User: The target is carbon monoxide dehydrogenase subunit G from Pseudomonadota: MELKEEIFIPASRETVYAALNDTEMLKACIPGCEELIRHSDTELEAKVVLKVGPVKARFAGKVTLNPYDPPRAFSLTGEGNGGAAGFAKGGADVVLEEVEGGTRLTYEAKADIGGKLAQLGSRLVQGTAKKLSAKFFACLAEKVSEGEAAPAA

The starting design is a 91-residue minibinder: SNRAKLKARLMAKMDKIFDKLIAKLKKRMEKALNGDDEEDEEEAAEEAALKKELGRLELEAQNNGFEDAVQKVMYEYLMMEIMALAFFLPQ

A model of the two together, with the target as the first chain:
Amino acid sequence: MELKEEIFIPASRETVYAALNDTEMLKACIPGCEELIRHSDTELEAKVVLKVGPVKARFAGKVTLNPYDPPRAFSLTGEGNGGAAGFAKGGADVVLEEVEGGTRLTYEAKADIGGKLAQLGSRLVQGTAKKLSAKFFACLAEKVSEGEAAPAA
Amino acid sequence: SNRAKLKARLMAKMDKIFDKLIAKLKKRMEKALNGDDEEDEEEAAEEAALKKELGRLELEAQNNGFEDAVQKVMYEYLMMEIMALAFFLPQ
Repeated sequence: MELKEEIFIPASRETVYAALNDTEMLKACIPGCEELIRHSDTELEAKVVLKVGPVKARFAGKVTLNPYDPPRAFSLTGEGNGGAAGFAKGGADVVLEEVEGGTRLTYEAKADIGGKLAQLGSRLVQGTAKKLSAKFFACLAEKVSEGEAAPAA
Repeated sequence: SNRAKLKARLMAKMDKIFDKLIAKLKKRMEKALNGDDEEDEEEAAEEAALKKELGRLELEAQNNGFEDAVQKVMYEYLMMEIMALAFFLPQ
């Protein structure tokens, strides 16, 4: 699965870059994230808890960041702790460009989707991934706008 | 052993139910992309029955101490539910 999108964020490039590296910002915008633990500048661990009736299951994911050109660009790789199921392993490259009025964010993401979900087919998987990415970046854009603009209250 | 055979049988049954649930999810997603939003009460009832049976099998696996089987099923179910939620969320 491959996804390439371009998004305008009305905030400085430095602000957007900082938000993408802010553990609390990421935790707030990642759907279902209960814990996001920063082990170092480049290593994070995310934990999701699912309850179905009396059963409680815990899943963990690892994210590795490569800040190869701050504040312009970085890449990341990720994999889920459920690697035996083979659901999500992938990476992304993010580029931030200064433009009039804010920042143009371009990202290219690649992921391997295995197991039962592969039966959905690439069209449906990519459509879902696009919706998830849009929701994340909409959350991020809103939160950075709150940080640069004076709060309403 | 009898325990290993039981575990294999439970896992096979749950795997078959997942195949059916994924096929129904795919059908719903494809209908939505084609603008067909007609509800199918029989399909919804069949899906609910499959989810209920999956829960029963999962509980049986848990009661027998097949923790790896339980975790696999829960992870697959989580991923299926996340895909459905993400696909059908309003923009």

How does it sit on the target?

Model: Every structure and outcome here is computed, and none is measured. The binder's first helix lies along a helical stretch of the target. Binder Asp15 and Asp19 form salt bridges with target Lys116, while binder Ile22, Lys26 and Met29 help cover target Leu120 and Leu124. From the third helix, binder Tyr75 meets target Gly82 and Ala85, and binder Met83 meets target Leu117, Val125 and Thr128. This design is the first baseline.

User: What does the binder swap Glu58→Leu do?

Model: Glu58, in the second helix, has no lasting contact with the target. Predicted affinity increases greatly, and this variant becomes the baseline. Leu58 rests against target Val52 and Val55, and binder Leu59 now reaches target Pro54 and Val55. This nonpolar patch probably suits leucine better than a carboxylate, which is costly to take out of water.

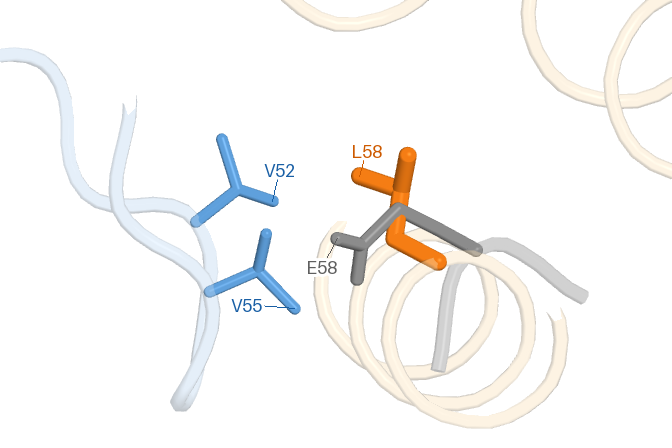
Glu58→Leu beside target Val52 and Val55, with the old side chain gray, the new one orange and target residues blue. These views use one predicted model apiece and draw its polar contacts as dashes; the text goes by what most predictions agree on, which may be fewer bonds.

User: What about Val70→Leu + Ala86→Gln?

Model: Both lie in the third helix, where Val70 grazes target Val55 and Ala86 touches target Leu132. Predicted affinity decreases. Leu70 settles on target Val55 and Gln86 adds target Pro31, but binder Phe18 and Met80 lose target Leu117. The extra bulk may shift the binder, though neither swap can be singled out.

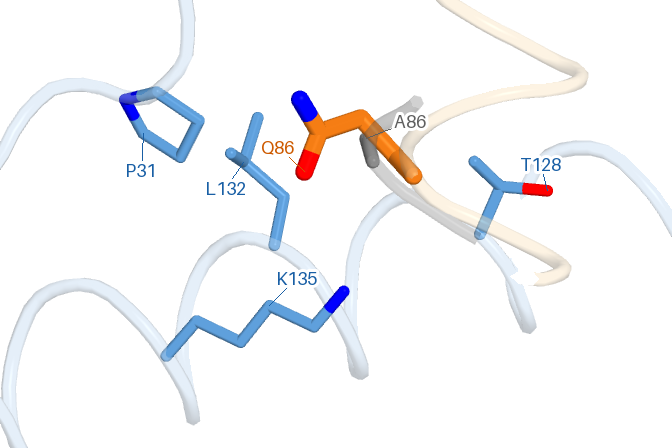
Ala86→Gln with target Pro31, Thr128, Leu132 and Lys135.

User: And Leu58→Tyr + Leu59→Ile?

Model: These leucines together cover target Val52, Pro54 and Val55. With both replaced, predicted affinity decreases. Tyr58 keeps only target Val55, Ile59 keeps only target Pro54, and binder Met74 loses target Leu50 and Val52. Shape appears to matter here as well as nonpolar character.

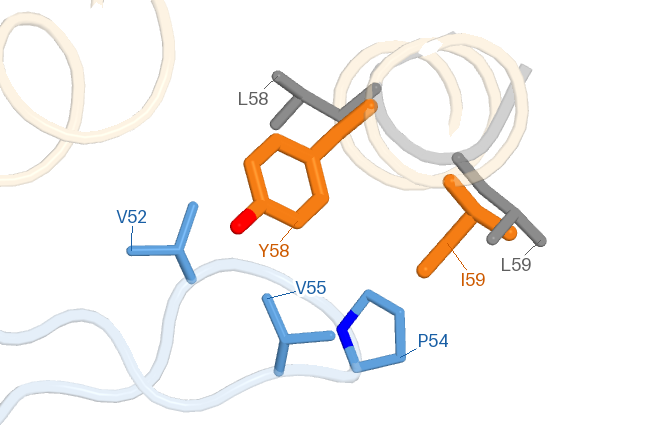
Leu58→Tyr + Leu59→Ile beside target Val52, Pro54 and Val55.

User: How does Tyr77→Gln fare?

Model: Tyr77, in the third helix, leans on target Leu50 and Val52. Predicted affinity stays about the same, so the baseline stands. Gln77 reaches the same partners, suggesting that the aromatic ring is dispensable.

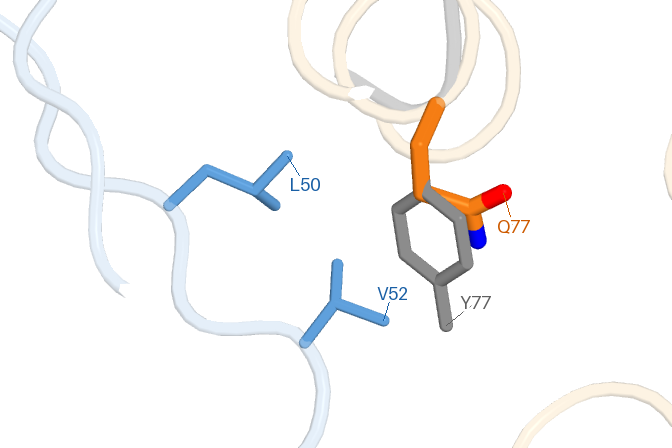
Tyr77→Gln next to target Leu50 and Val52.

User: What happens with Glu81→His + Pro90→His?

Model: Glu81, in the third helix, has no regular target partner, while Pro90 in the tail makes a backbone hydrogen bond to target Lys135. There is little change in predicted affinity. His81 stays out of contact and His90 also bonds to that lysine, which may explain the tolerance.

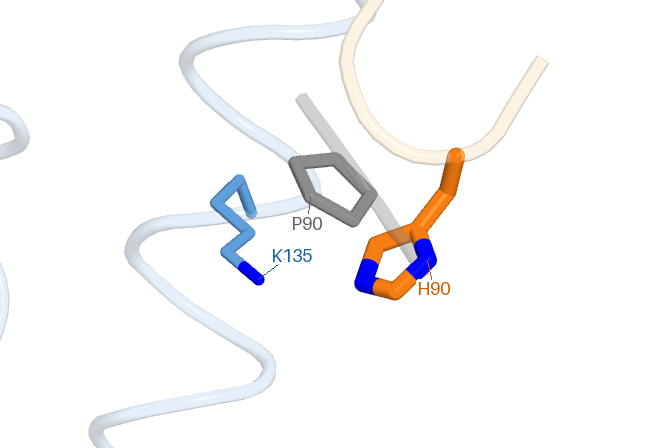
Pro90→His near target Lys135.

User: What about Met74→Gln + Met83→Tyr?

Model: In the third helix, Met74 spans target strand residues Leu50, Val52, Val55, Lys56, Ala57 and Phe59, while Met83 touches target Leu120, Val125 and Thr128. Predicted affinity decreases sharply. Gln74 retains only target Ala57 and Phe59, and Tyr83 trades target Leu120 for Ile113. A polar amide probably suits the largely nonpolar strand surface poorly, but the tyrosine may share responsibility.

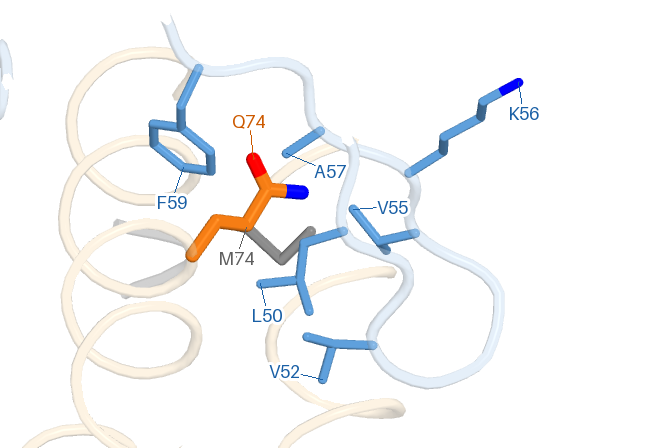
Met74→Gln among target Leu50, Val52, Val55, Lys56, Ala57 and Phe59.

User: And Leu33→Trp + Met83→Tyr?

Model: Leu33, in the first helix, contacts target Arg123 and Leu124, and Met83 again starts against target Leu120, Val125 and Thr128. Predicted affinity decreases. Trp33 exchanges target Leu124 for Gly127, while Tyr83 gains target Ile113 and Leu117 but loses Leu120. Either ring may fit this helical surface less well than the side chain it replaces.

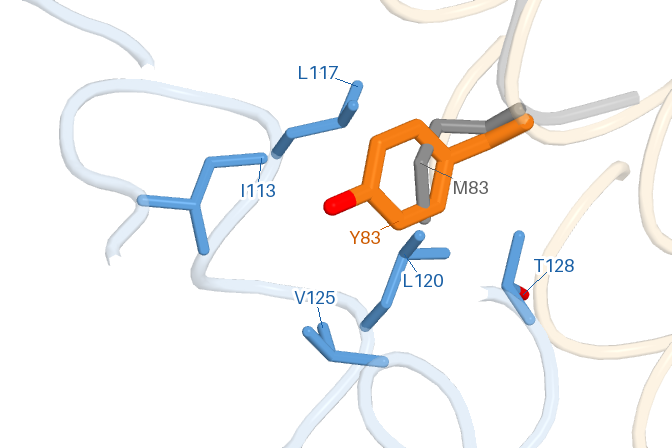
Met83→Tyr with target Ile113, Leu117, Leu120, Val125 and Thr128.

User: What does Leu33→Val + Gln91→Leu do?

Model: Leu33 sits on target Arg123 and Leu124, and the terminal Gln91 brushes target Lys135. Predicted affinity is essentially unchanged. Val33 hardly reaches its partners, whereas Leu91 lies against target Ala134 and Lys135. The effects could cancel, or both could be minor.

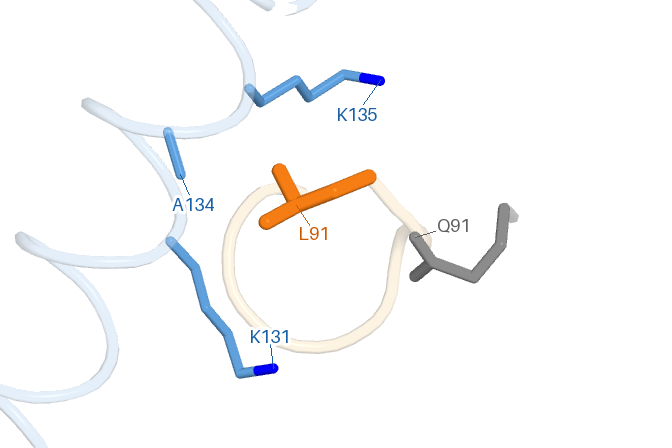
Gln91→Leu near target Lys131, Ala134 and Lys135, with the old binder overlaid on the new pose.

User: How about Asp15→Met + Met74→Ala?

Model: Asp15 touches target Lys116, and Met74 covers the target's strand patch from Leu50 to Phe59. For this pair, predicted affinity decreases. Met15 still meets the lysine, but Ala74 reaches only target Phe59. Alanine likely leaves the patch underfilled, though removing a negative charge beside the lysine could also matter.

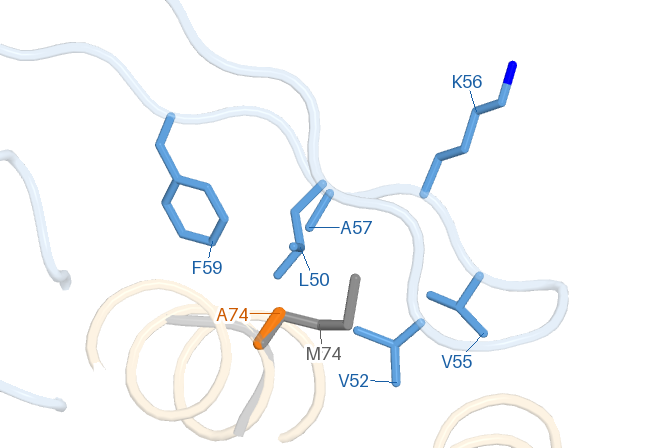
Met74→Ala facing target Leu50, Val52, Val55, Lys56, Ala57 and Phe59.

User: What about Leu33→Val alone?

Model: Leu33 starts against target Arg123 and Leu124. Predicted affinity holds roughly steady. Val33 only skims them, so close packing here seems to contribute little, and the earlier Gln91→Leu probably has little effect too.

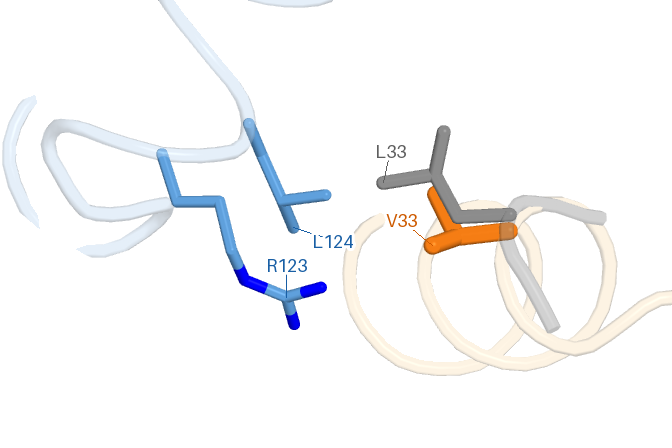
Leu33→Val beside target Arg123 and Leu124.

User: And Gly55→Phe + Met74→Trp?

Model: Binder Gly55, in the second helix, lightly touches target Val52, Pro54 and Val55, at the patch that binder Met74 covers. Predicted affinity decreases. Phe55 merely grazes target Val52, Trp74 holds only target Val55 and Ala57, and binder Leu58 loses both its valine partners. One or both rings may prop the surfaces apart.

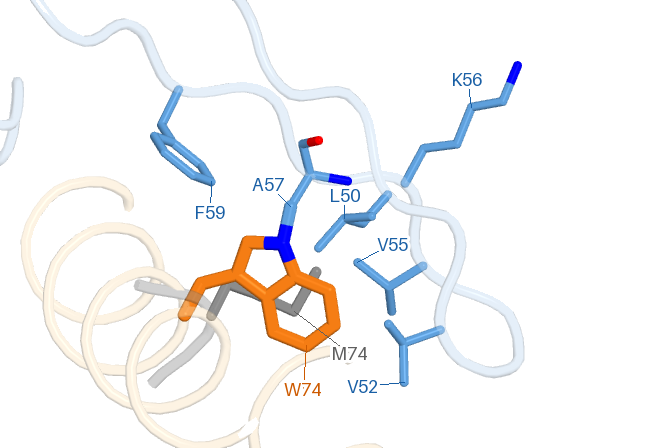
Met74→Trp with target Leu50, Val52, Val55, Lys56, Ala57 and Phe59.

User: What happens with Tyr75→Trp + Leu89→Gly?

Model: Tyr75 contacts target Phe59, Asn81, Gly82 and Ala85 and hydrogen-bonds to the backbone of target Gly80. Leu89, in the tail, touches target Pro31 and Lys135. Predicted affinity increases, and both swaps join the baseline. Trp75 gives up the hydrogen bond but extends its packing to target Gly80, Phe87 and Ala88, while Gly89 makes a backbone hydrogen bond to target Lys135. A broad indole plausibly suits this glycine-rich surface, although the tail swap may also contribute.

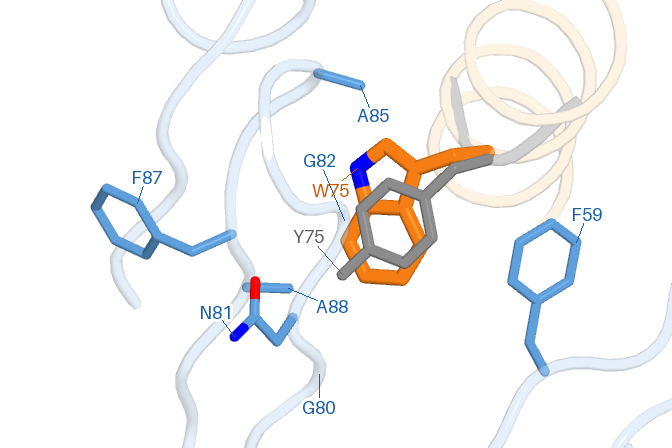
Tyr75→Trp among target Phe59, Gly80, Asn81, Gly82, Ala85, Phe87 and Ala88.

User: How does Met80→Ile + Pro90→Gln compare?

Model: Met80, in the third helix, just reaches target Leu117, and Pro90 has its backbone bond to target Lys135. Against the new baseline, predicted affinity decreases. Ile80 sits more firmly on that leucine, but Gln90 loses the bond. Binder Ala86 bonds to the lysine instead and leaves target Thr128. These mixed changes offer no clear explanation.

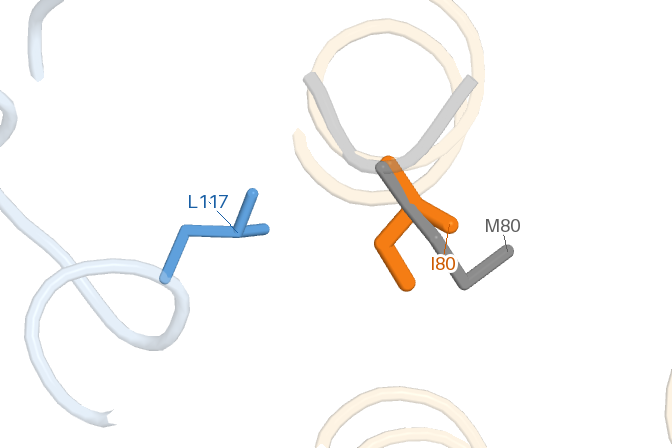
Met80→Ile next to target Leu117.

User: What about Lys26→Thr + Met83→Lys?

Model: Lys26 lies across target Leu120 and Leu124, and Met83 in this baseline contacts target Ile113, Leu117, Leu120 and Thr128. The decrease in predicted affinity is large. Thr26 keeps only target Leu120, and Lys83 only target Leu117 and Leu120. Placing a charge among leucines is a likely cost, and the shorter threonine may add to it.

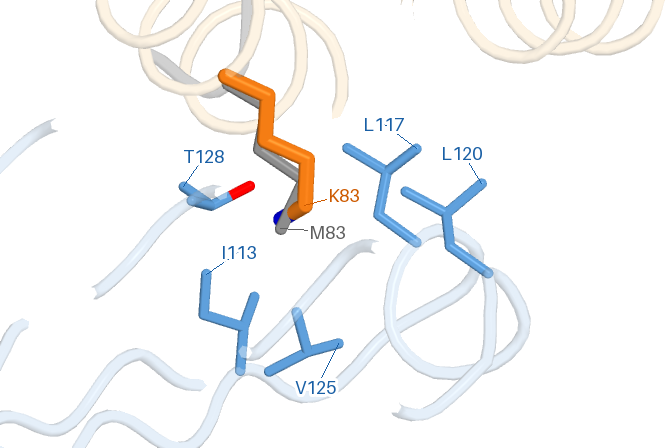
Met83→Lys among target Ile113, Leu117, Leu120, Val125 and Thr128.

User: And Phe87→Asp?

Model: Binder Phe87, late in the third helix, rests on target Gly127, Thr128 and Lys131. Predicted affinity hardly moves, and the baseline keeps phenylalanine. Asp87 makes no persistent contact, so the ring's packing apparently adds little.

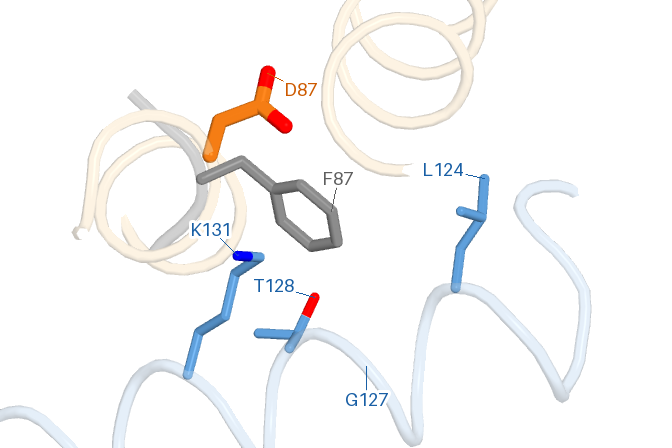
Phe87→Asp near target Leu124, Gly127, Thr128 and Lys131.

User: What does Ile22→Leu + Leu85→Asp do?

Model: Ile22 meets target Lys116, Leu117, Gln119 and Leu120, while Leu85, in the third helix, touches target Pro31. Predicted affinity increases, making this variant the baseline. Leu22 keeps all those partners but the lysine, and Asp85 forms a backbone hydrogen bond to target Lys135. Binder Lys26 and Asn34 gain hydrogen bonds to the target's Gln119 backbone and Arg123, respectively. Leucine's preference for helices or an acid near a lysine could help, but their shares cannot be separated.

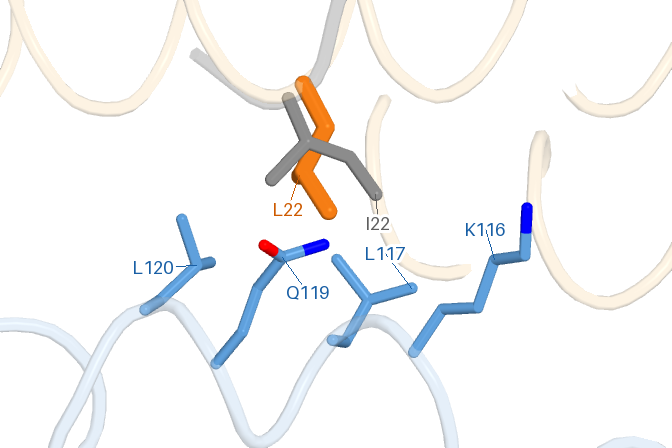
Ile22→Leu beside target Lys116, Leu117, Gln119 and Leu120.

User: How about Leu59→Phe + Ala86→Leu?

Model: Leu59 contacts target Pro54 and Val55, and Ala86 faces target Thr128 and Leu132. Here predicted affinity decreases. Binder Phe59 keeps the same partners and Leu86 adds target Pro31 and Lys135, yet the first helix loses its Asp15 salt bridge and Asn34 hydrogen bond. The added bulk may nudge that helix out of place.

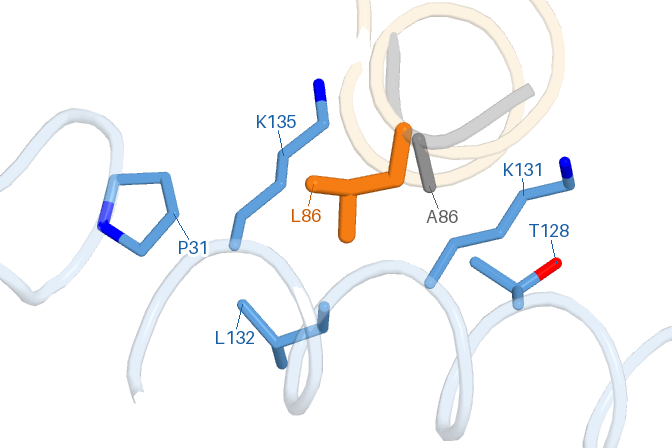
Ala86→Leu with target Pro31, Thr128, Lys131, Leu132 and Lys135.

User: Which design ranks highest overall?

Model: It carries Ile22→Leu + Glu58→Leu + Tyr75→Trp + Leu85→Asp + Leu89→Gly, with predicted affinity far above the start and a confidently modelled interface. Its sequence is: SNRAKLKARLMAKMDKIFDKLLAKLKKRMEKALNGDDEEDEEEAAEEAALKKELGRLLLEAQNNGFEDAVQKVMWEYLMMEIMADAFFGPQ

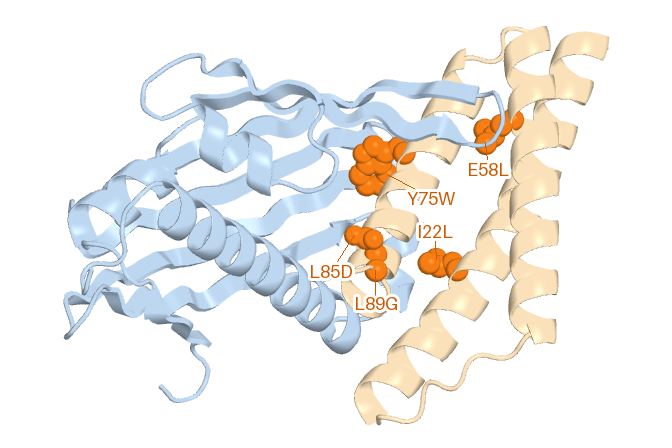
The whole final complex, with the target pale blue, the binder pale orange and side chains that differ from the start as orange spheres.

User: What does this target want from a binder?

Model: The predictions favor well-fitted nonpolar side chains on both the target's strands and its helical face. The clearest evidence is for leucine at binder position 58, against target Val52 and Val55. Paired swaps also point to flexible methionine at 74 across the strand patch, tryptophan at 75 over the glycine-rich surface, and methionine at 83 and leucine at 22 against target Leu117 and Leu120.

Polar contacts border this core in the model: binder Asp15 and Asp19 pair with target Lys116, and the backbone of binder Asp85 and Pro90 bonds to target Lys135. Binder positions 77, 81, 87 and 91 tolerate the swaps tried, and 33 accepts valine.

With the caution that these swaps come in pairs, the predictions disfavor polar, tiny or bulky replacements at binder position 74, a charge or ring at 83, rings at 55, 58 and 59, and side chains larger than alanine at 86. They favor additions that leave the rest of the interface seated.